# Mutating a minibinder against a thioredoxin

The target is a thiol-disulfide isomerase/thioredoxin from Pseudomonadota.

Target sequence: MAAAWRGGPLPALHLATLDGGRVHLPHDFSGRPLLVNVWASWCPPCIEEMPELDRFAREQGTEGVQVLGLALDEPDAVRAFLERVPVRYPLAIDAPGPADAGVRLGNPRGMLPYSVLVSADGRLLKQKIGPFEPGEIDRWAGP

Starting binder: GEAFKEAKKIIESIAKAVGDPNLEKAAKIYTDRMNYLELDPEEEKEVAKEYLEQFNKTKDAILNQ

Predicted starting complex, target first:
Amino acid sequence: MAAAWRGGPLPALHLATLDGGRVHLPHDFSGRPLLVNVWASWCPPCIEEMPELDRFAREQGTEGVQVLGLALDEPDAVRAFLERVPVRYPLAIDAPGPADAGVRLGNPRGMLPYSVLVSADGRLLKQKIGPFEPGEIDRWAGP
Amino acid sequence: GEAFKEAKKIIESIAKAVGDPNLEKAAKIYTDRMNYLELDPEEEKEVAKEYLEQFNKTKDAILNQ
């Protein structure tokens, strides 16, 4: 099982969504850069940065960087969390484990939060372990 | 190895004592990872330290809310 590396193509990931659907990385996001934020509802620094991620996603609109939240968690826990802290960017879910989506995205030690920036054509551009400081996302993910 | 065994004992003990469901989830995540990661002894010591630090940050955040 191949994990992503900087400059290389993202592996094809097929992830569940909360509504019983699926999302396909990187294919469903082709044509625009994508920020994938890997998180969990038990992870306080993950939660603390989510309003800033939501602000960034809203300001990007339909032409800028796309944002996908990827929860390494149980669907029920994510649903309960979102009732308290709603975000507007789309979310995918995977079960934590030795081959989970975070590992496949280049985070074998499973440190959270973990973010990657993916190019419009599906290549891994940047990786970050740890939360974004206010305003940092714009510089990190921007032109 | 020795570093992971010690870190798991600390994490499990704290999670049980605190009894918070989110801390118990964090404990399970870190201990499960320590069960399936295969690292040389020096890297194991470094990762164990990082997991303990992250776990303690989670514990402190829960206890301070």

Every structure and binding outcome here comes from computation rather than experiment.

## Around target W42 and M111

Trial 1. In the starting binder, our first reference, A26 rests on target W42 and Q54 on target M111. What does A26→V + Q54→L do?

Prediction: The pair is expected to hurt badly. The binder cannot be placed reliably, so contacts offer no explanation, and neither mutation can be singled out.

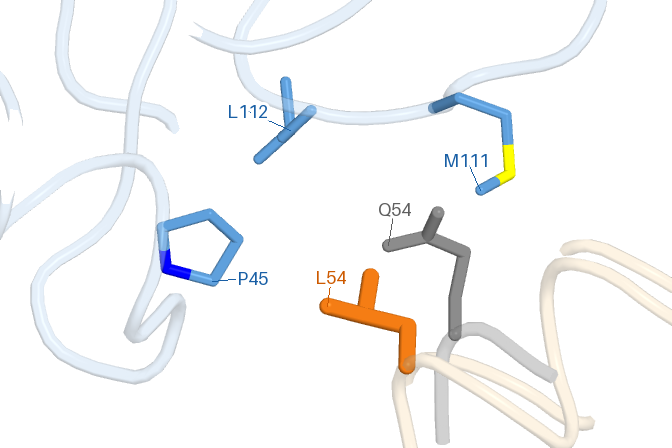
Q54→L near target P45, M111 and L112, with the old side chain gray, the new one orange and target residues blue. The close-ups each come from a single predicted structure, whose polar contacts are dashed; some don't hold up in repeat predictions, and the text doesn't count them.

Trial 2. Binder P41 has no lasting target contact, while Q54 meets target M111. How does P41→E + Q54→F fare?

Prediction: It is predicted to be beneficial and becomes the reference. E41 stays out of the interface, but F54 reaches target W42, C43 and P45 as well as M111. A broad aromatic ring probably suits this nonpolar patch better than an amide, though E41 may also contribute.

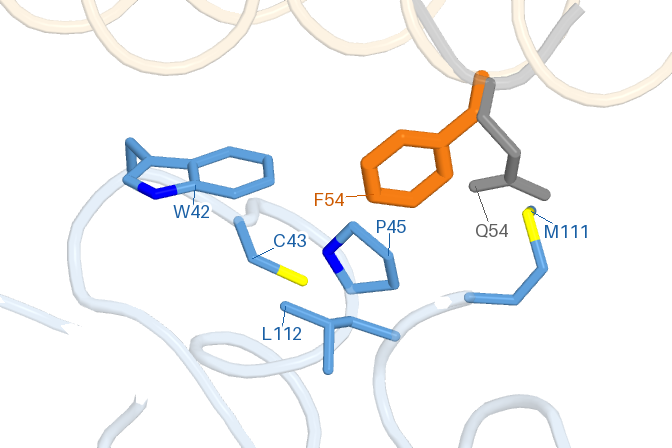
Q54→F beside target W42, C43, P45 and M111.

Trial 3. Binder N22 touches target W42, I29 touches target W42 and P96, and E46 and K57 lack steady partners. What follows from N22→K + I29→Y + E46→V + K57→L?

Prediction: The set is expected to help and is carried forward as the reference. Y29 keeps the old contacts, adds target G110 and L112, and hydrogen-bonds to the G110 backbone. L57 meets target P45, K22 stays on target W42, and V46 remains unengaged.

Elsewhere, binder K25 gains a salt bridge to target E74 and binder T58 a hydrogen bond to the W42 backbone. F54 leaves target W42 and C43, and Y36 loses a hydrogen bond to target G97. Tyrosine's ring and hydroxyl plausibly help, as may leucine against proline, but neither is tested alone.

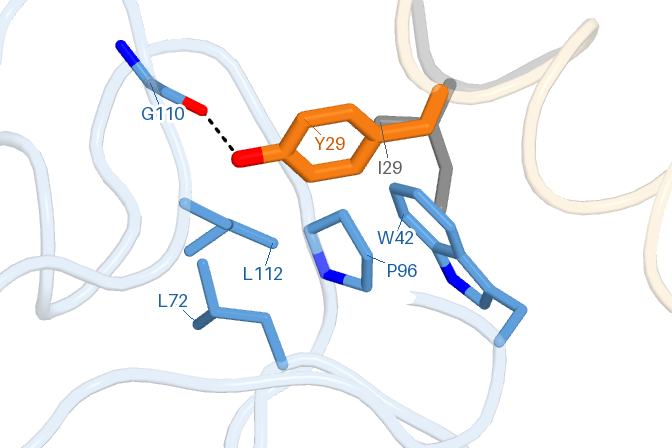
I29→Y among target W42, P96, G110 and L112.

Trial 4. Binder K22 and K25 lie against target W42, and K25 forms salt bridges with target D73 and E74. What about K22→L + K25→H?

Prediction: This is predicted to be deleterious. Both replacements still touch W42, but the salt bridges disappear, as does L57's contact with target P45. Histidine, shorter and mostly uncharged, is probably a poor substitute for lysine beside these acids.

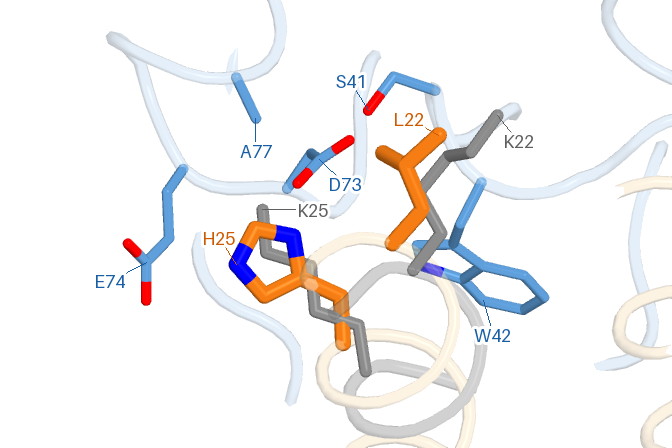
K22→L + K25→H near target W42, D73 and E74.

Trial 5. Binder A26 contacts target W42, and L57 contacts target P45. How does A26→V + L57→F compare with the reference?

Prediction: The larger side chains are expected to hurt. V26 keeps its contact and F57 adds target P44, yet K25 loses its salt bridge to target D73. Extra bulk may nudge the helices out of position. Valine at 26 also features in trial 1, but never alone.

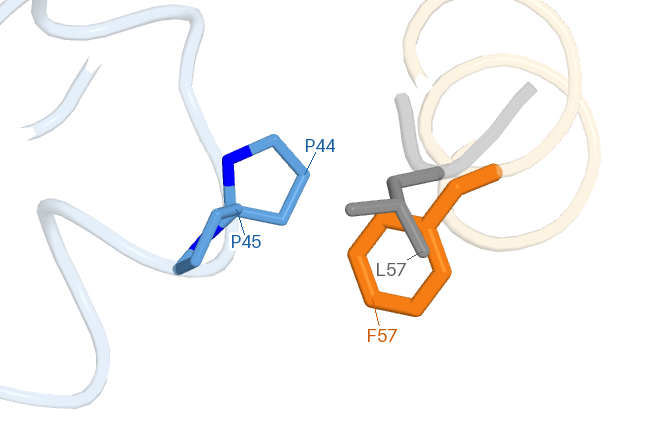
L57→F next to target P44 and P45.

Trial 6. Binder K25 pairs with target D73 and E74 and, like Y30, touches target W42. What is the effect of K25→Q + Y30→S?

Prediction: A damaging effect is predicted. Q25 stays on W42 without the salt bridges, and S30 has no steady contact. As in trial 4, losing the charge at 25 is a likely cause, although this pair cannot separate that from losing the ring at 30.

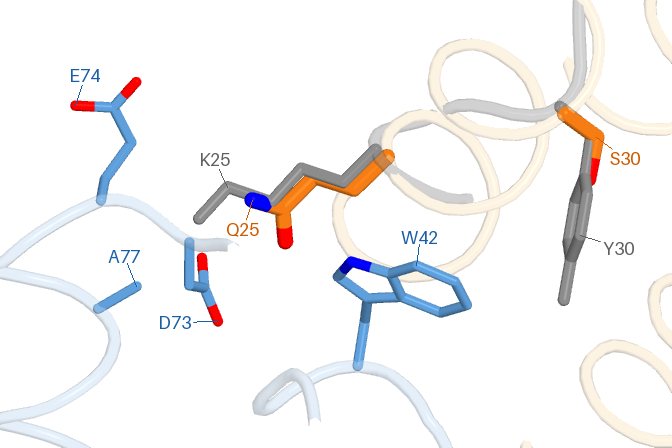
K25→Q + Y30→S with target W42, D73 and E74.

## The target loops around D100 and G110, and their neighbors

Trial 7. Binder R33 forms a salt bridge with target D100 and touches target G110. Binder E50 and F54 meet target M111, and A61 meets target P44. What does R33→F + E50→R + F54→L + A61→V do?

Prediction: It is predicted to be severely deleterious, and no trustworthy complex emerges. Removing the charge facing D100 and the ring on M111 could both matter, but the blame cannot be divided.

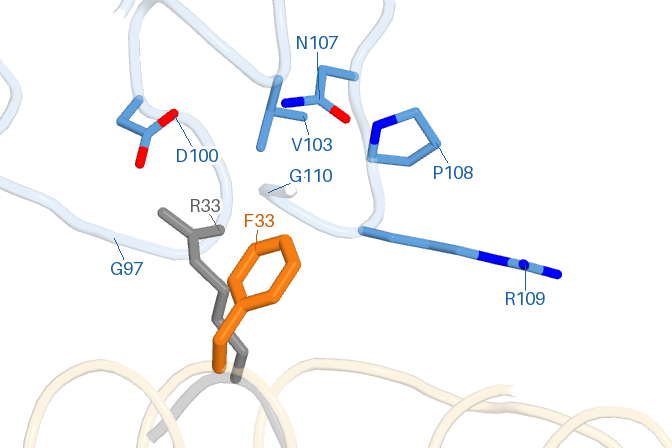
R33→F, overlaid on the reference pose, near target D100, R109 and G110.

Trial 8. Binder Y29 spans target W42, P96, G110 and L112, while A61 sits on target P44. How does Y29→H + A61→R fare?

Prediction: These mutations are expected to hurt. H29 preserves the hydrogen bond to G110 but loses P96. R61 adds a salt bridge to target E48, while K25 loses its bridge to target E74 and L57 leaves target P45. The new charge pair apparently cannot offset a smaller ring or a shifted fit.

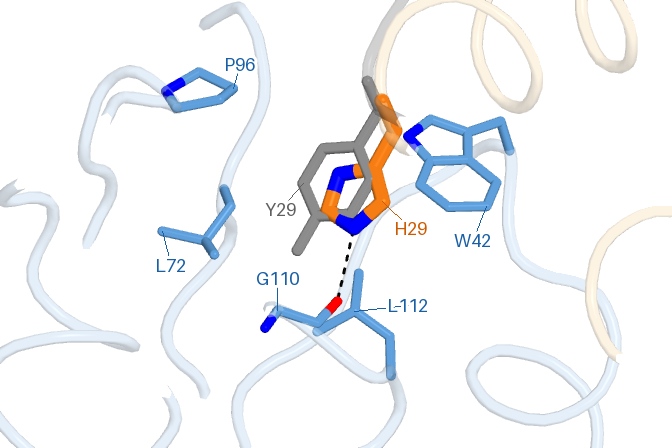
Y29→H among target W42, P96, G110 and L112.

Trial 9. Binder R33 pairs with target D100, and Y36 lies over target G97 and P98. What happens with R33→Q + Y36→R?

Prediction: The change is predicted to be damaging. Q33 loses the salt bridge and only grazes target P108 to G110. R36 retains P98 and hydrogen-bonds to the P108 backbone, but does not pair with D100. The placement of the positive charge therefore seems to matter.

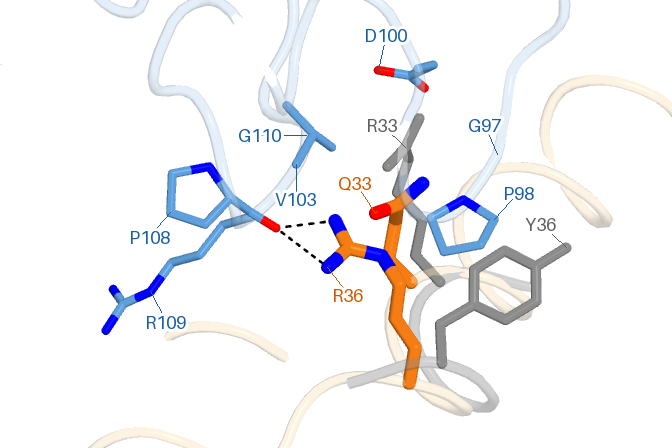
R33→Q + Y36→R beside target P98, D100 and P108.

## Helices 2 and 3 across the target surface

Trial 10. Binder K25 and Y29 both touch target W42, with K25 also engaging target D73 and E74, and Y29 bonding to target G110. What comes of K25→L + Y29→G?

Prediction: This is expected to hurt greatly, and the binder's placement becomes uncertain. Likely reasons are the missing charge and ring, along with glycine's tendency to destabilize a helix.

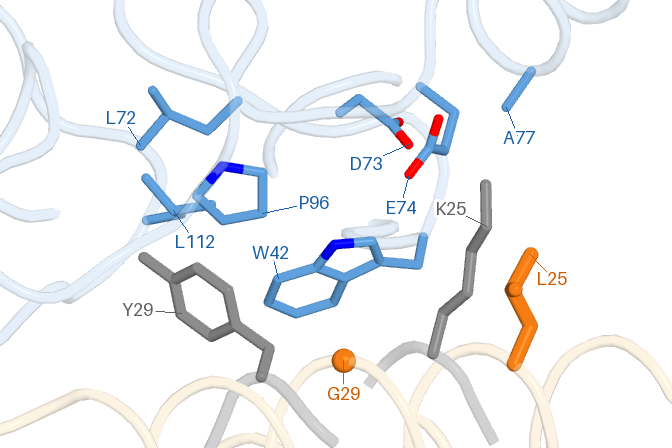
K25→L + Y29→G near target W42, D73, E74 and P96.

Trial 11. Binder A26 and Y30 both rest on target W42. How does A26→L + Y30→S compare?

Prediction: It is predicted to be strongly deleterious. L26 still touches W42, while S30 makes no lasting contact. The same serine accompanies a milder setback in trial 6, which suggests that leucine crowds position 26, though the contacts alone do not explain so large a drop.

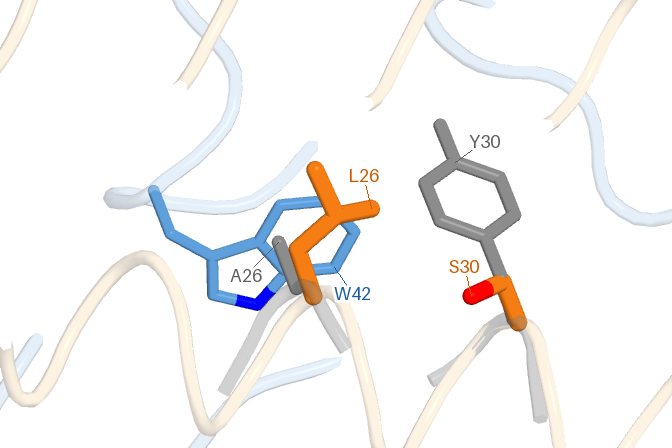
A26→L + Y30→S beside target W42.

Trial 12. Binder Y29 reaches from target W42 to G110, Y36 covers target G97 and P98, V47 meets target R109, and F54 meets target M111. What about Y29→E + Y36→F + V47→S + F54→K?

Prediction: Heavy damage is predicted, with no dependable binding arrangement. Charges at 29 and 54 would face largely nonpolar surfaces, where shedding water is costly. That is a plausible cause, but the other mutations may contribute.

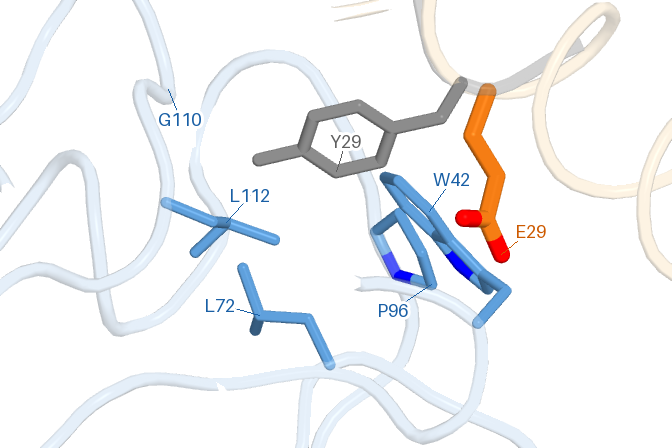
Y29→E, overlaid on the reference pose, among target W42, P96, G110 and L112.

Trial 13. Binder Y30, R33, V47 and L57 engage target W42, D100, R109 and P45, respectively. What does Y30→T + R33→N + V47→L + L57→A do?

Prediction: The combination is expected to hurt severely. L47 keeps its partner, but T30 and A57 lose theirs, and N33 merely brushes the target loops. K25 also parts from target E74. Lost salt bridges and thinner packing probably add up.

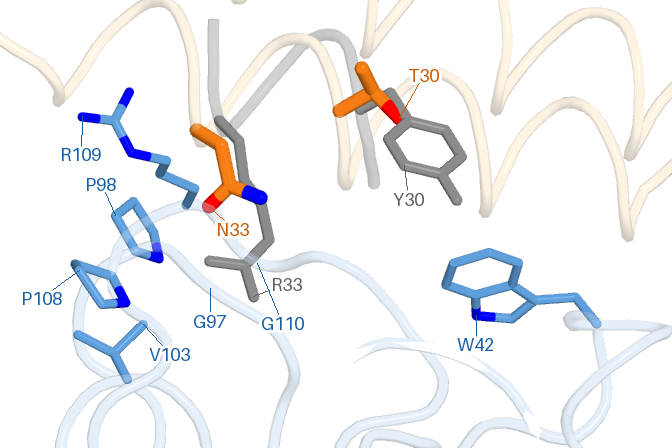
Y30→T + R33→N near target W42, G97, P98 and G110.

Trial 14. Binder K22 and Y30 each contact target W42. What is the effect of K22→R + Y30→E?

Prediction: The pair is predicted to be roughly neutral, and the reference stays. R22 only skims W42, E30 has no steady partner, and T58 loses its hydrogen bond to the W42 backbone. These contacts thus appear dispensable, which points toward positions 25 and 26 as the causes in trials 6 and 11.

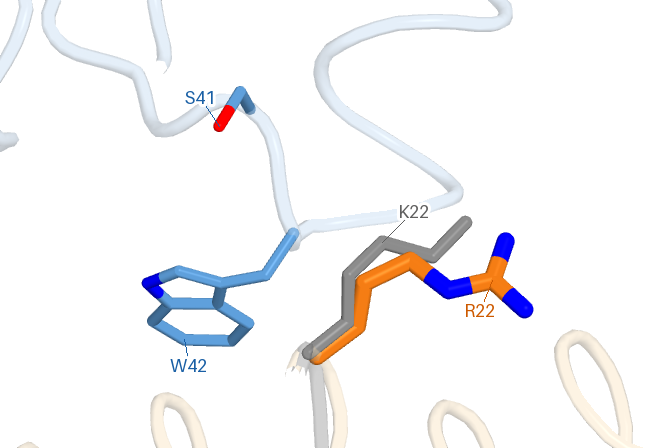
K22→R beside target S41 and W42.

Trial 15. Binder K25 pairs with target D73 and E74, L37 grazes target P108, and L57 and A61 sit on target P45 and P44. How does K25→L + L37→D + L57→D + A61→G fare?

Prediction: It is predicted to be deleterious. L25 touches target W42 and E74 but cannot form salt bridges. Neither aspartate finds a steady partner, and G61 hardly reaches P44. Lost charge pairing and poorer coverage of the prolines are both plausible costs.

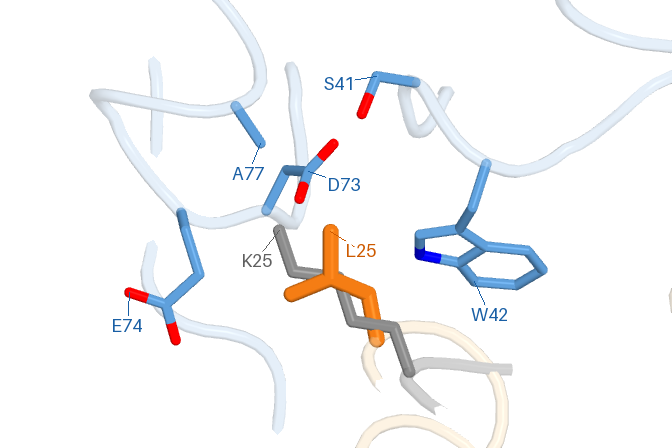
K25→L near target W42, D73 and E74.

Trial 16. Binder R33 pairs with target D100, and L57 rests on target P45. What follows from R33→E + L57→N?

Prediction: The result is predicted to be highly damaging. E33 puts a negative charge near D100, N57 leaves P45, and K25 loses its bridge to target E74. Turning attraction into repulsion may explain why this fares worse than the glutamine variant in trial 9, though the accompanying mutations differ.

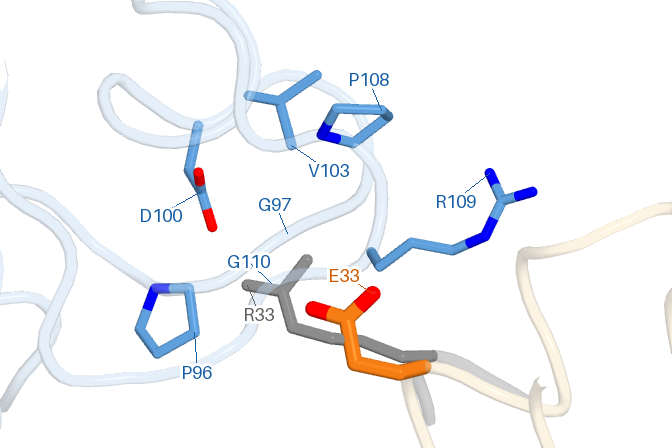
R33→E beside target D100, R109 and G110.

## The interface as a whole

The best design is the reference from trial 3, which carries N22→K + I29→Y + P41→E + E46→V + Q54→F + K57→L. Its interface is modelled with confidence, and it is predicted to bind far better than the start.

Final binder: GEAFKEAKKIIESIAKAVGDPKLEKAAKYYTDRMNYLELDEEEEKVVAKEYLEFFNLTKDAILNQ

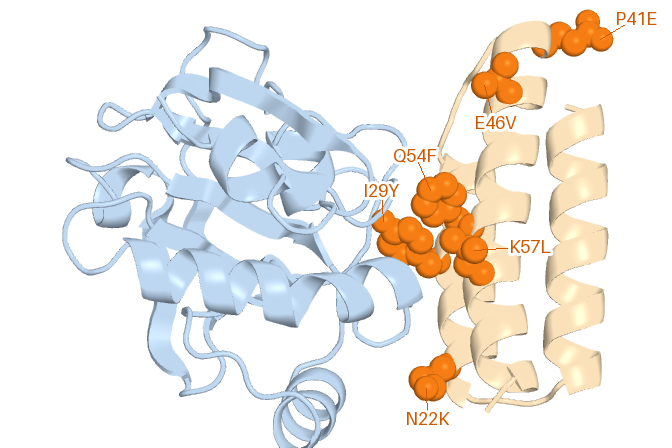
The final complex, with the target pale blue, the binder pale orange and mutated side chains as orange spheres.

On binder helix 2, the predictions favor lysine at 25 facing target D73 and E74, and arginine at 33 facing target D100. Between them they favor a small alanine at 26 against target W42, and a tyrosine at 29 that packs broadly and bonds to the backbone of target G110. On helix 3 they favor phenylalanine at 54 on target M111, with leucine at 57 and alanine at 61 over target P45 and P44. Binder positions 22 and 30 appear more forgiving.

The predictions disfavor removing the positive charge at 25 or 33, placing an acid at 33, enlarging 26, shrinking 29, and putting charges at 29, 54 or 57. Because every trial combines mutations, each of these preferences remains an inference.